# Editing a nanobody against a Trypanozoon DPH-type MB domain

The target is the DPH-type MB domain-containing protein of Trypanozoon.

Target sequence: MHAAPYEEVALSDMLLEDGKLRYPCPCGDLFELSLSEFAKGSVVAECPTCSLTVRIICNEEERHAFLLRCNALNGVRDVVIA

Starting nanobody, numbered sequentially: DVQLVESGGGLVQAGGSLGLSCAASGTLSSILLMGWYRQAPGKQREMVATSDSKGRAYYADSAKGRFTISRDNAKNTVYLQMNSLKPEDTAVYYCNYLAEDSDGRLGNYWGQGTQVTVSS

Structure prediction before any mutation:
Amino acid sequence: MHAAPYEEVALSDMLLEDGKLRYPCPCGDLFELSLSEFAKGSVVAECPTCSLTVRIICNEEERHAFLLRCNALNGVRDVVIA
Amino acid sequence: DVQLVESGGGLVQAGGSLGLSCAASGTLSSILLMGWYRQAPGKQREMVATSDSKGRAYYADSAKGRFTISRDNAKNTVYLQMNSLKPEDTAVYYCNYLAEDSDGRLGNYWGQGTQVTVSS
């Protein structure tokens, strides 16, 4: 059983930056969860400064839809067919 | 470096079936999403089917009921069984992995594509 999070946050309220899901922390830093840890099943973003956490509210269908959108946003790696 | 190799494409008559496979060579730290996309001439590349890290399958409406994605985690291989093929399925089919490299960087990895042609 995990400690209670500071806040529960809808996935739609998280900001995707630099491969990380981020959300403002009351300490002035950001809660962060890497996109790869999120894709593996984590829903806990942690503030690196004060160690508070937020829990991201999403089900597995929402996770998949989000990852598909991230795949489209990563379109700069559109591999040329050899 | 990671390379994806598709196989199984070809020419088939409408109503027929084809099986595609895609194997990853090289080293990936973790594979988050595996799947198949296709691009017909003059159209945008579109998702056909994907499989997440837990093995759940997701399908585009155009593929639902006719196509089946599966995977062999031991071989890092994803498959697409295509049944009841229609001329509209004619396209280059690409496999795709959304994965981390050894540095933890997230990337999209694409194969070179395999042509599927469905004749009427």

All structures and binding effects described here are computed predictions, not measurements.

## Round 1: L32E+Y58D+E100L

Problem: Is predicted binding worse or better with L32E+Y58D+E100L?

Solution: Worse. In the parent (the best design so far), L32 rests against target S36, A39 and K40, Y58 meets target H64, and E100 forms a salt bridge with target K40. The variant cannot be placed confidently, and no single edit can be blamed.

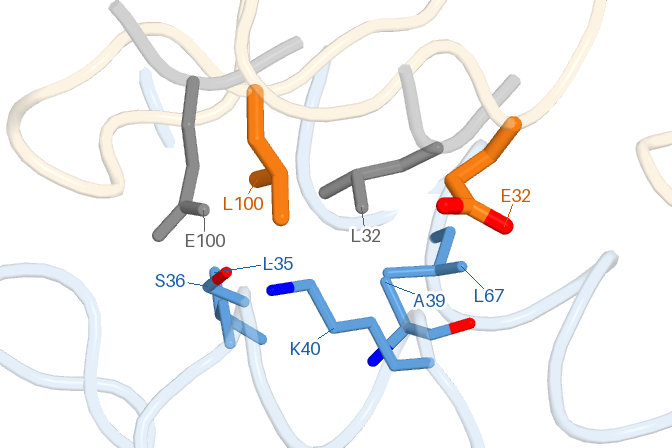
L32E+E100L near target S36, A39 and K40, with old side chains gray, new ones orange and target residues blue. Each close-up shows one of several predicted models, with close polar atoms joined by dashes; a bond that most other predictions lack is treated as absent in the text.

## Round 2: L98W

Problem: How would L98W change the modelled interaction?

Solution: It would weaken it. L98, in CDR3, only grazes target L67 and N71. Tryptophan yields no reliable pose, perhaps because its double ring is too bulky.

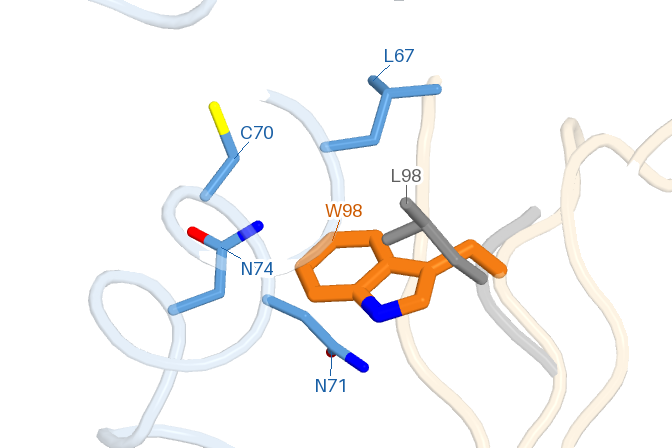
L98W overlaid on the parent's pose, near target L67, C70, N71 and N74.

## Round 3: L32Y+R56G+N96R

Problem: Do you think L32Y+R56G+N96R pushes predicted affinity up or down?

Solution: Down. Besides enlarging binder L32, the edits remove R56's salt bridge to target E60 and replace N96, which hydrogen-bonds to target N71. Any of these could matter, as the new arrangement is uncertain.

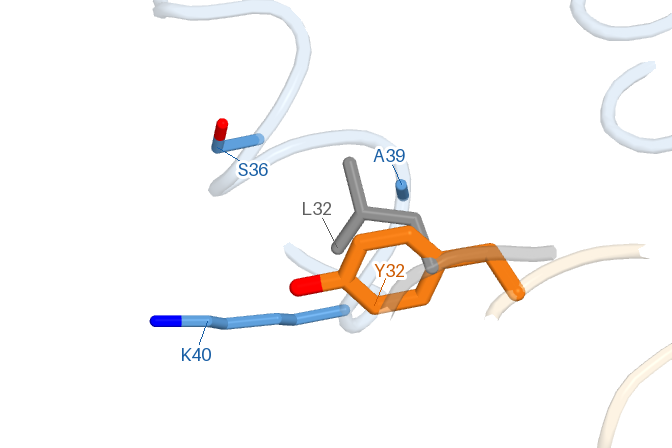
L32Y near target S36, A39 and K40.

## Round 4: T50V

Problem: Does T50V give better predicted affinity than the parent has?

Solution: No, poorer. T50, in CDR2, hydrogen-bonds to target H64. Valine is similar in size but lacks the hydroxyl, so that bond probably matters, although the variant's own contacts are unresolved.

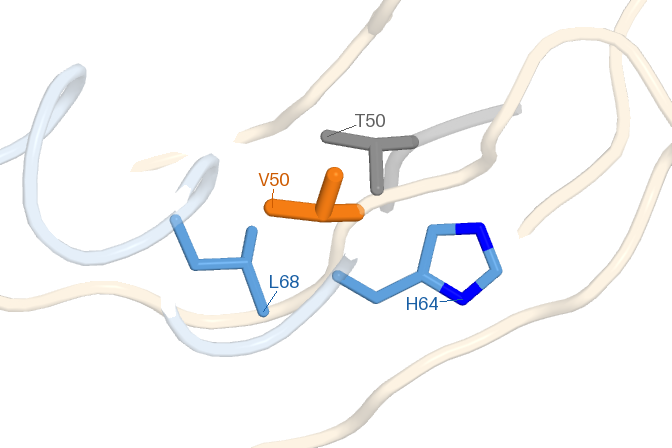
T50V near target H64 and L68.

## Round 5: K54S+N108T

Problem: Would you expect K54S+N108T to leave the target bound more firmly?

Solution: Yes, more firmly in the prediction, and both edits carry forward. K54 brushes target K40, whereas S54 has no steady contact. N108 hydrogen-bonds to target N71; T108 lies against that residue and bonds to target N74.

The pose shifts, adding contacts from binder L32, L33 and L98 to target L35, L68 and C70, respectively. This packing may outweigh E100's lost hydrogen bond to target S36.

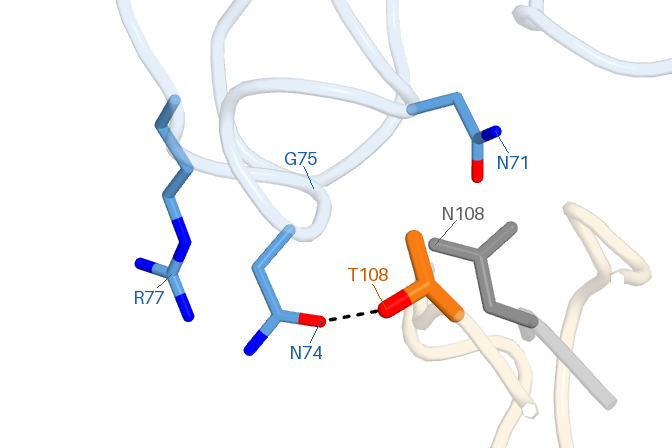
N108T near target N71, N74 and G75.

## Round 6: T108N

Problem: If the binder carried T108N, would its computed binding get stronger?

Solution: No, it would weaken, with no dependable pose. Because S54 stays, this reversal isolates the value of T108, whose branched side chain seems to suit target N71 and N74.

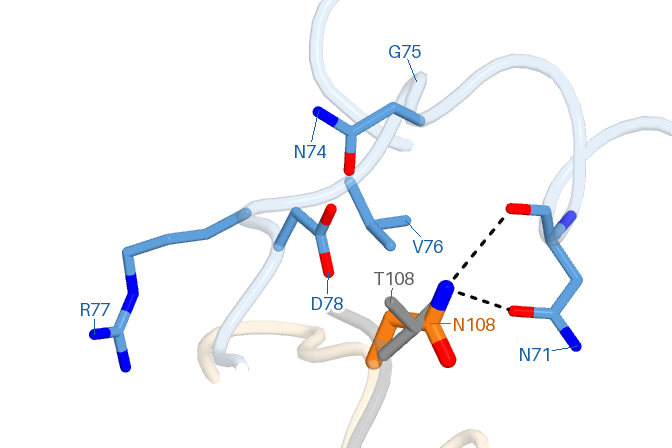
T108N near target N71, N74, G75 and R77.

## Round 7: Y58K+T108N

Problem: Is modelled binding worse or better with Y58K+T108N?

Solution: Worse. The binder gives up Y58's ring against target H64 and T108's fit at target N71 and N74, and its placement becomes unclear. T108N is unfavorable alone, so this says little about lysine.

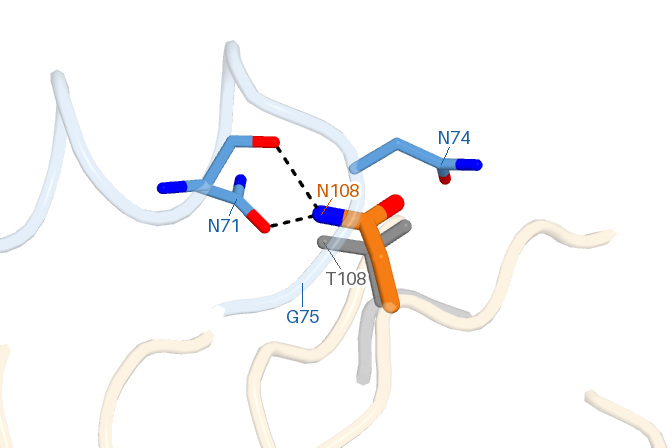
T108N near target N71, N74 and G75.

## Round 8: Y58F+Y97L+L98Q

Problem: How would Y58F+Y97L+L98Q change the predicted interaction?

Solution: It would weaken it. In the parent, Y58 meets target H64, Y97 skims target N71, and L98 nestles against target L67, C70 and N71. Polar glutamine may suit that partly hydrophobic patch poorly, but three edits and an unsettled pose leave the cause open.

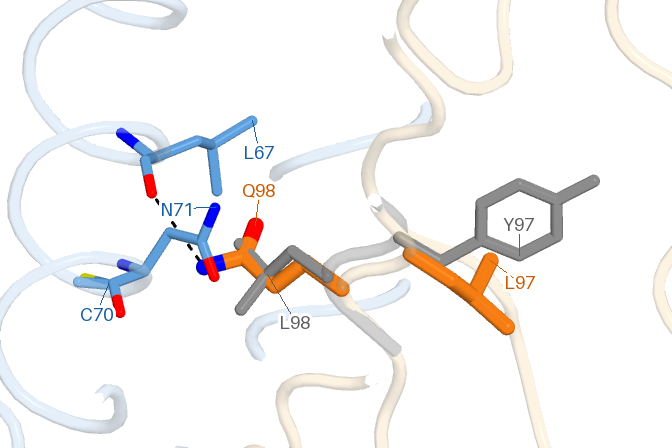
Y97L+L98Q near target L67, C70 and N71.

## Round 9: L98F

Problem: In your view, does L98F move computed affinity up or down?

Solution: Up, and F98 joins the parent. It keeps contact with target C70 and N71 and trades target L67 for L35 and N74, while binder L106 leaves target G75. A single nonpolar ring apparently fills this space better than leucine or tryptophan.

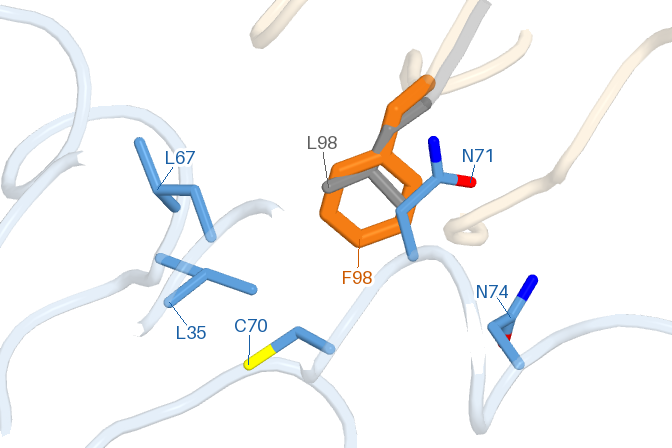
L98F near target L35, L67, C70, N71 and N74.

## Round 10: D52I+Y58E

Problem: Does D52I+Y58E improve on the parent's predicted affinity?

Solution: Yes, and both CDR2 edits are kept. D52 holds a negative charge near target E60, whereas I52 tucks against target R63, H64 and L67. E58 retains tyrosine's contact with target H64, and binder S54 gains a backbone hydrogen bond to target A39. Exchanging repulsion for packing is a plausible cause, though neither edit is tested alone.

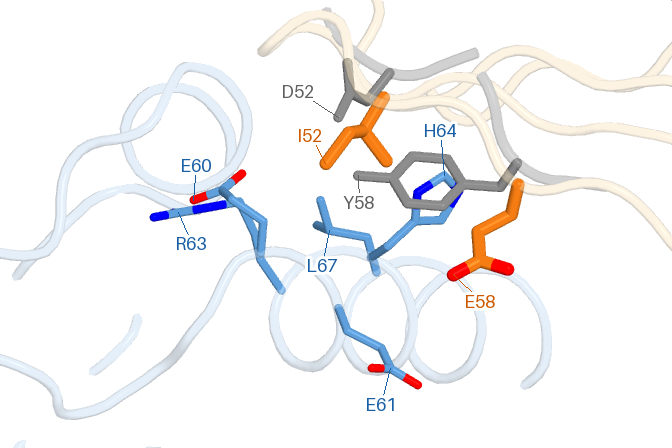
D52I+Y58E near target E60, R63, H64 and L67.

## Round 11: L33M+R56H+A57D

Problem: Is the target expected to be held more firmly with L33M+R56H+A57D?

Solution: Yes, more firmly, and all three carry forward. In CDR1, M33 keeps target L68 and exchanges target N71 for L67. H56 preserves arginine's contacts with target E60, E61 and H64, adding packing and a backbone hydrogen bond to the last. Binder position 57 remains peripheral, so the other two edits are likelier contributors.

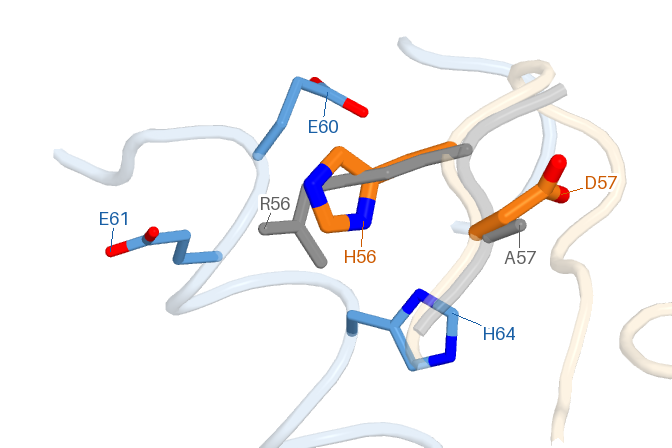
R56H+A57D near target E60, E61 and H64.

## Round 12: D57A+E58K

Problem: With D57A+E58K, would modelled binding get stronger?

Solution: No, it would stay about the same, so the parent stands. K58 removes E58's like-charge pairing with target E61 and reaches target L68 as well as H64, while position 57 still hardly participates. These contacts do not explain the lack of gain.

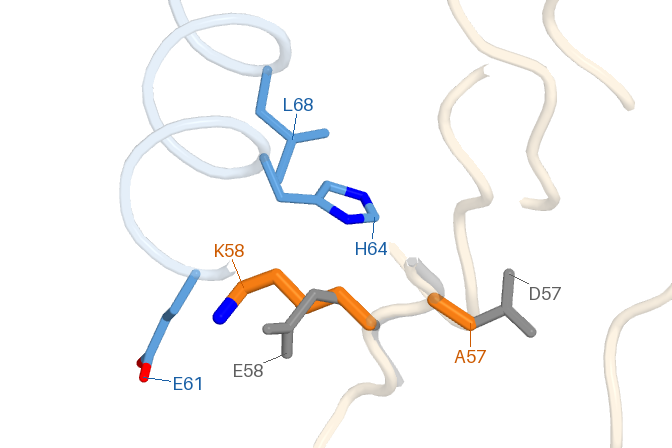
D57A+E58K near target E61, H64 and L68.

## Round 13: I52Y

Problem: Is computed binding worse or better with I52Y?

Solution: Far worse. Tyrosine keeps target H64 and L67 but loses R63. Binder T50 and S53 also lose their hydrogen bonds to target H64 and K40, respectively, suggesting that the large ring displaces its neighbors.

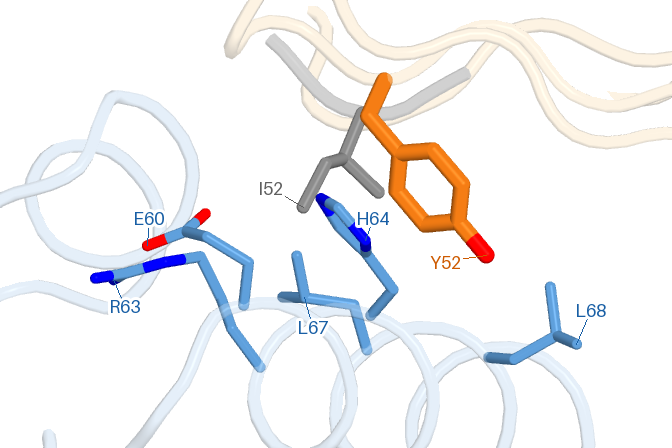
I52Y near target R63, H64 and L67.

## Round 14: S54D+F98Q

Problem: What would S54D+F98Q do to the predicted interaction?

Solution: It would weaken it greatly. D54 trades serine's hydrogen bonds to target A39 and E60 for one to target H64 and a salt bridge to target R63. Of F98's partners, Q98 keeps only target N71, and the pose moves. The new polar contacts apparently cannot offset these losses.

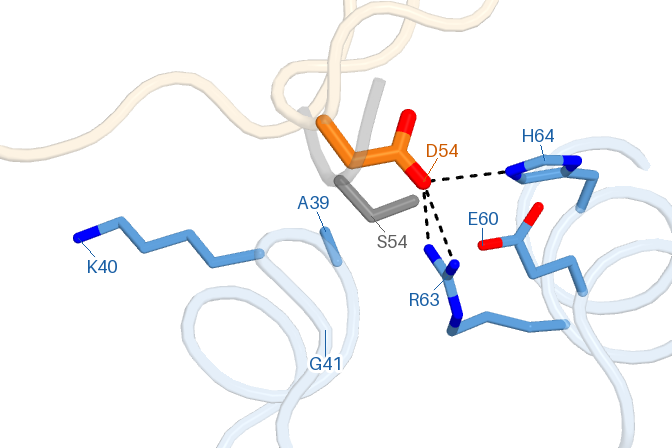
S54D near target A39, K40, E60, R63 and H64.

## Round 15: S54Y

Problem: Would you say S54Y sends predicted affinity up or down?

Solution: Down. Tyrosine lies against target K40, G41 and R63 but forfeits serine's hydrogen bonds to target A39 and E60. Binder S53 also lets go of target K40. A small residue probably lets this turn sit closer.

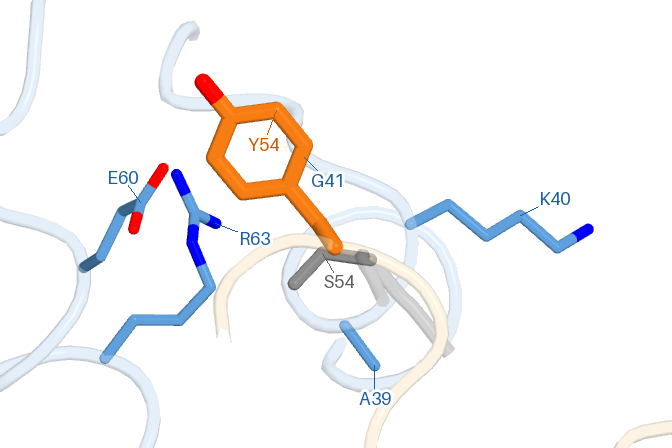
S54Y near target A39, K40, G41, E60 and R63.

## Round 16: M33W+N96T+F98Y

Problem: Does M33W+N96T+F98Y give better modelled affinity than the parent has?

Solution: No, poorer. W33 adds contact with target N71 and a hydrogen bond to the target L67 backbone. However, the shorter T96 loses asparagine's bond to target N71, and Y98 leaves target L35 while bonding to target N74. Either loss may outweigh the gains.

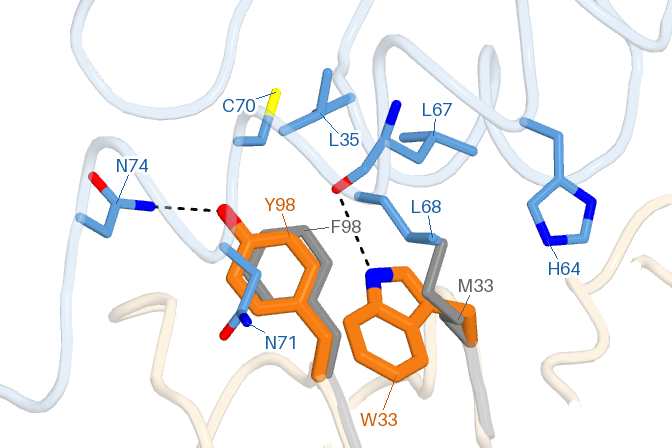
M33W+F98Y near target L35, L67, L68, N71 and N74.

## Round 17: T50H+F98Y+G107Y

Problem: Do you expect T50H+F98Y+G107Y to leave the target bound more firmly?

Solution: No, much less firmly in the prediction. Y98 keeps phenylalanine's partners, and Y107 reaches target R77 where glycine only skims target N74. But H50 loses threonine's hydrogen bond to target H64, and binder H56 loses its backbone bond there. As with T50V, disturbing that network is a likely cause.

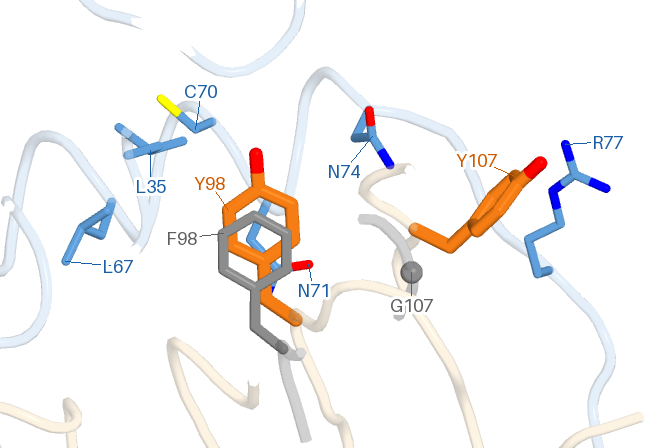
F98Y+G107Y near target L35, C70, N71, N74 and R77.

## Round 18: L106W+T108H

Problem: If the binder carried L106W+T108H, would predicted binding strengthen?

Solution: No, it would weaken sharply. L106 lightly touches target G19, L35 and N74, while T108 hydrogen-bonds to target N71 and N74. Two larger rings may crowd CDR3 and break those bonds, though no trustworthy pose confirms this.

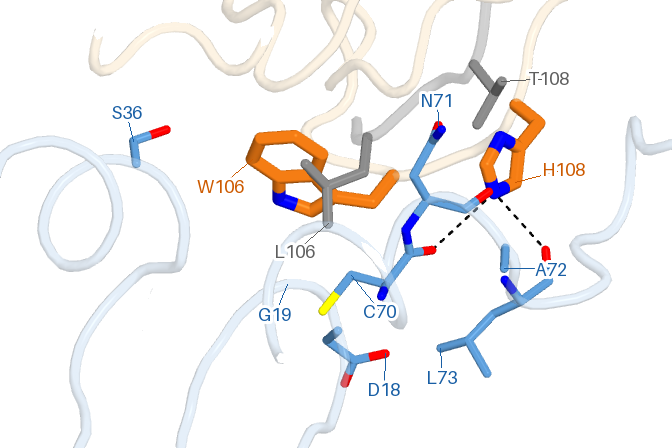
L106W+T108H near target G19, S36, C70 and N71.

## What this target wants

The best design is that of round 11, carrying L33M+D52I+K54S+R56H+A57D+Y58E+L98F+N108T. It is predicted to bind far better than the start, with a confidently modelled interface.

Final sequence: DVQLVESGGGLVQAGGSLGLSCAASGTLSSILMMGWYRQAPGKQREMVATSISSGHDEYADSAKGRFTISRDNAKNTVYLQMNSLKPEDTAVYYCNYFAEDSDGRLGTYWGQGTQVTVSS

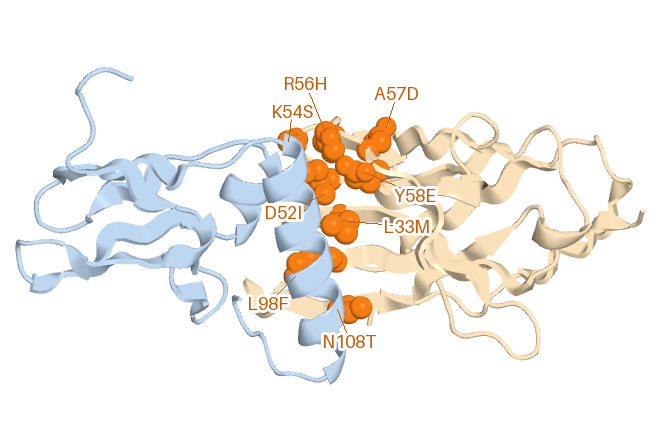
The final complex, with the target pale blue, the binder pale orange and side chains that differ from the start as orange spheres.

The predictions favor hydrophobic packing framed by hydrogen bonds, mostly along the target's E60 to G75 helical stretch. Binder I52 and M33 cover the area around target L67, F98 spans target L35, C70, N71 and N74, and L32 meets target L35, S36 and A39. Position 52 prefers a branched aliphatic side chain, and position 98 a single nonpolar ring.

The favored polar residues are binder T50 and H56 at target H64, the small S53 and S54 at target A39 and K40, and N96 and T108 at target N71. Binder positions 57 and 58 appear more tolerant, at least when changed together.

The predictions argue against tyrosine at binder positions 52 and 54, tryptophan and probably glutamine at 98, and replacing either threonine at 50 or 108. Extra contacts tend not to pay when they cost the hydrogen bonds around target A39, K40, H64 and N71.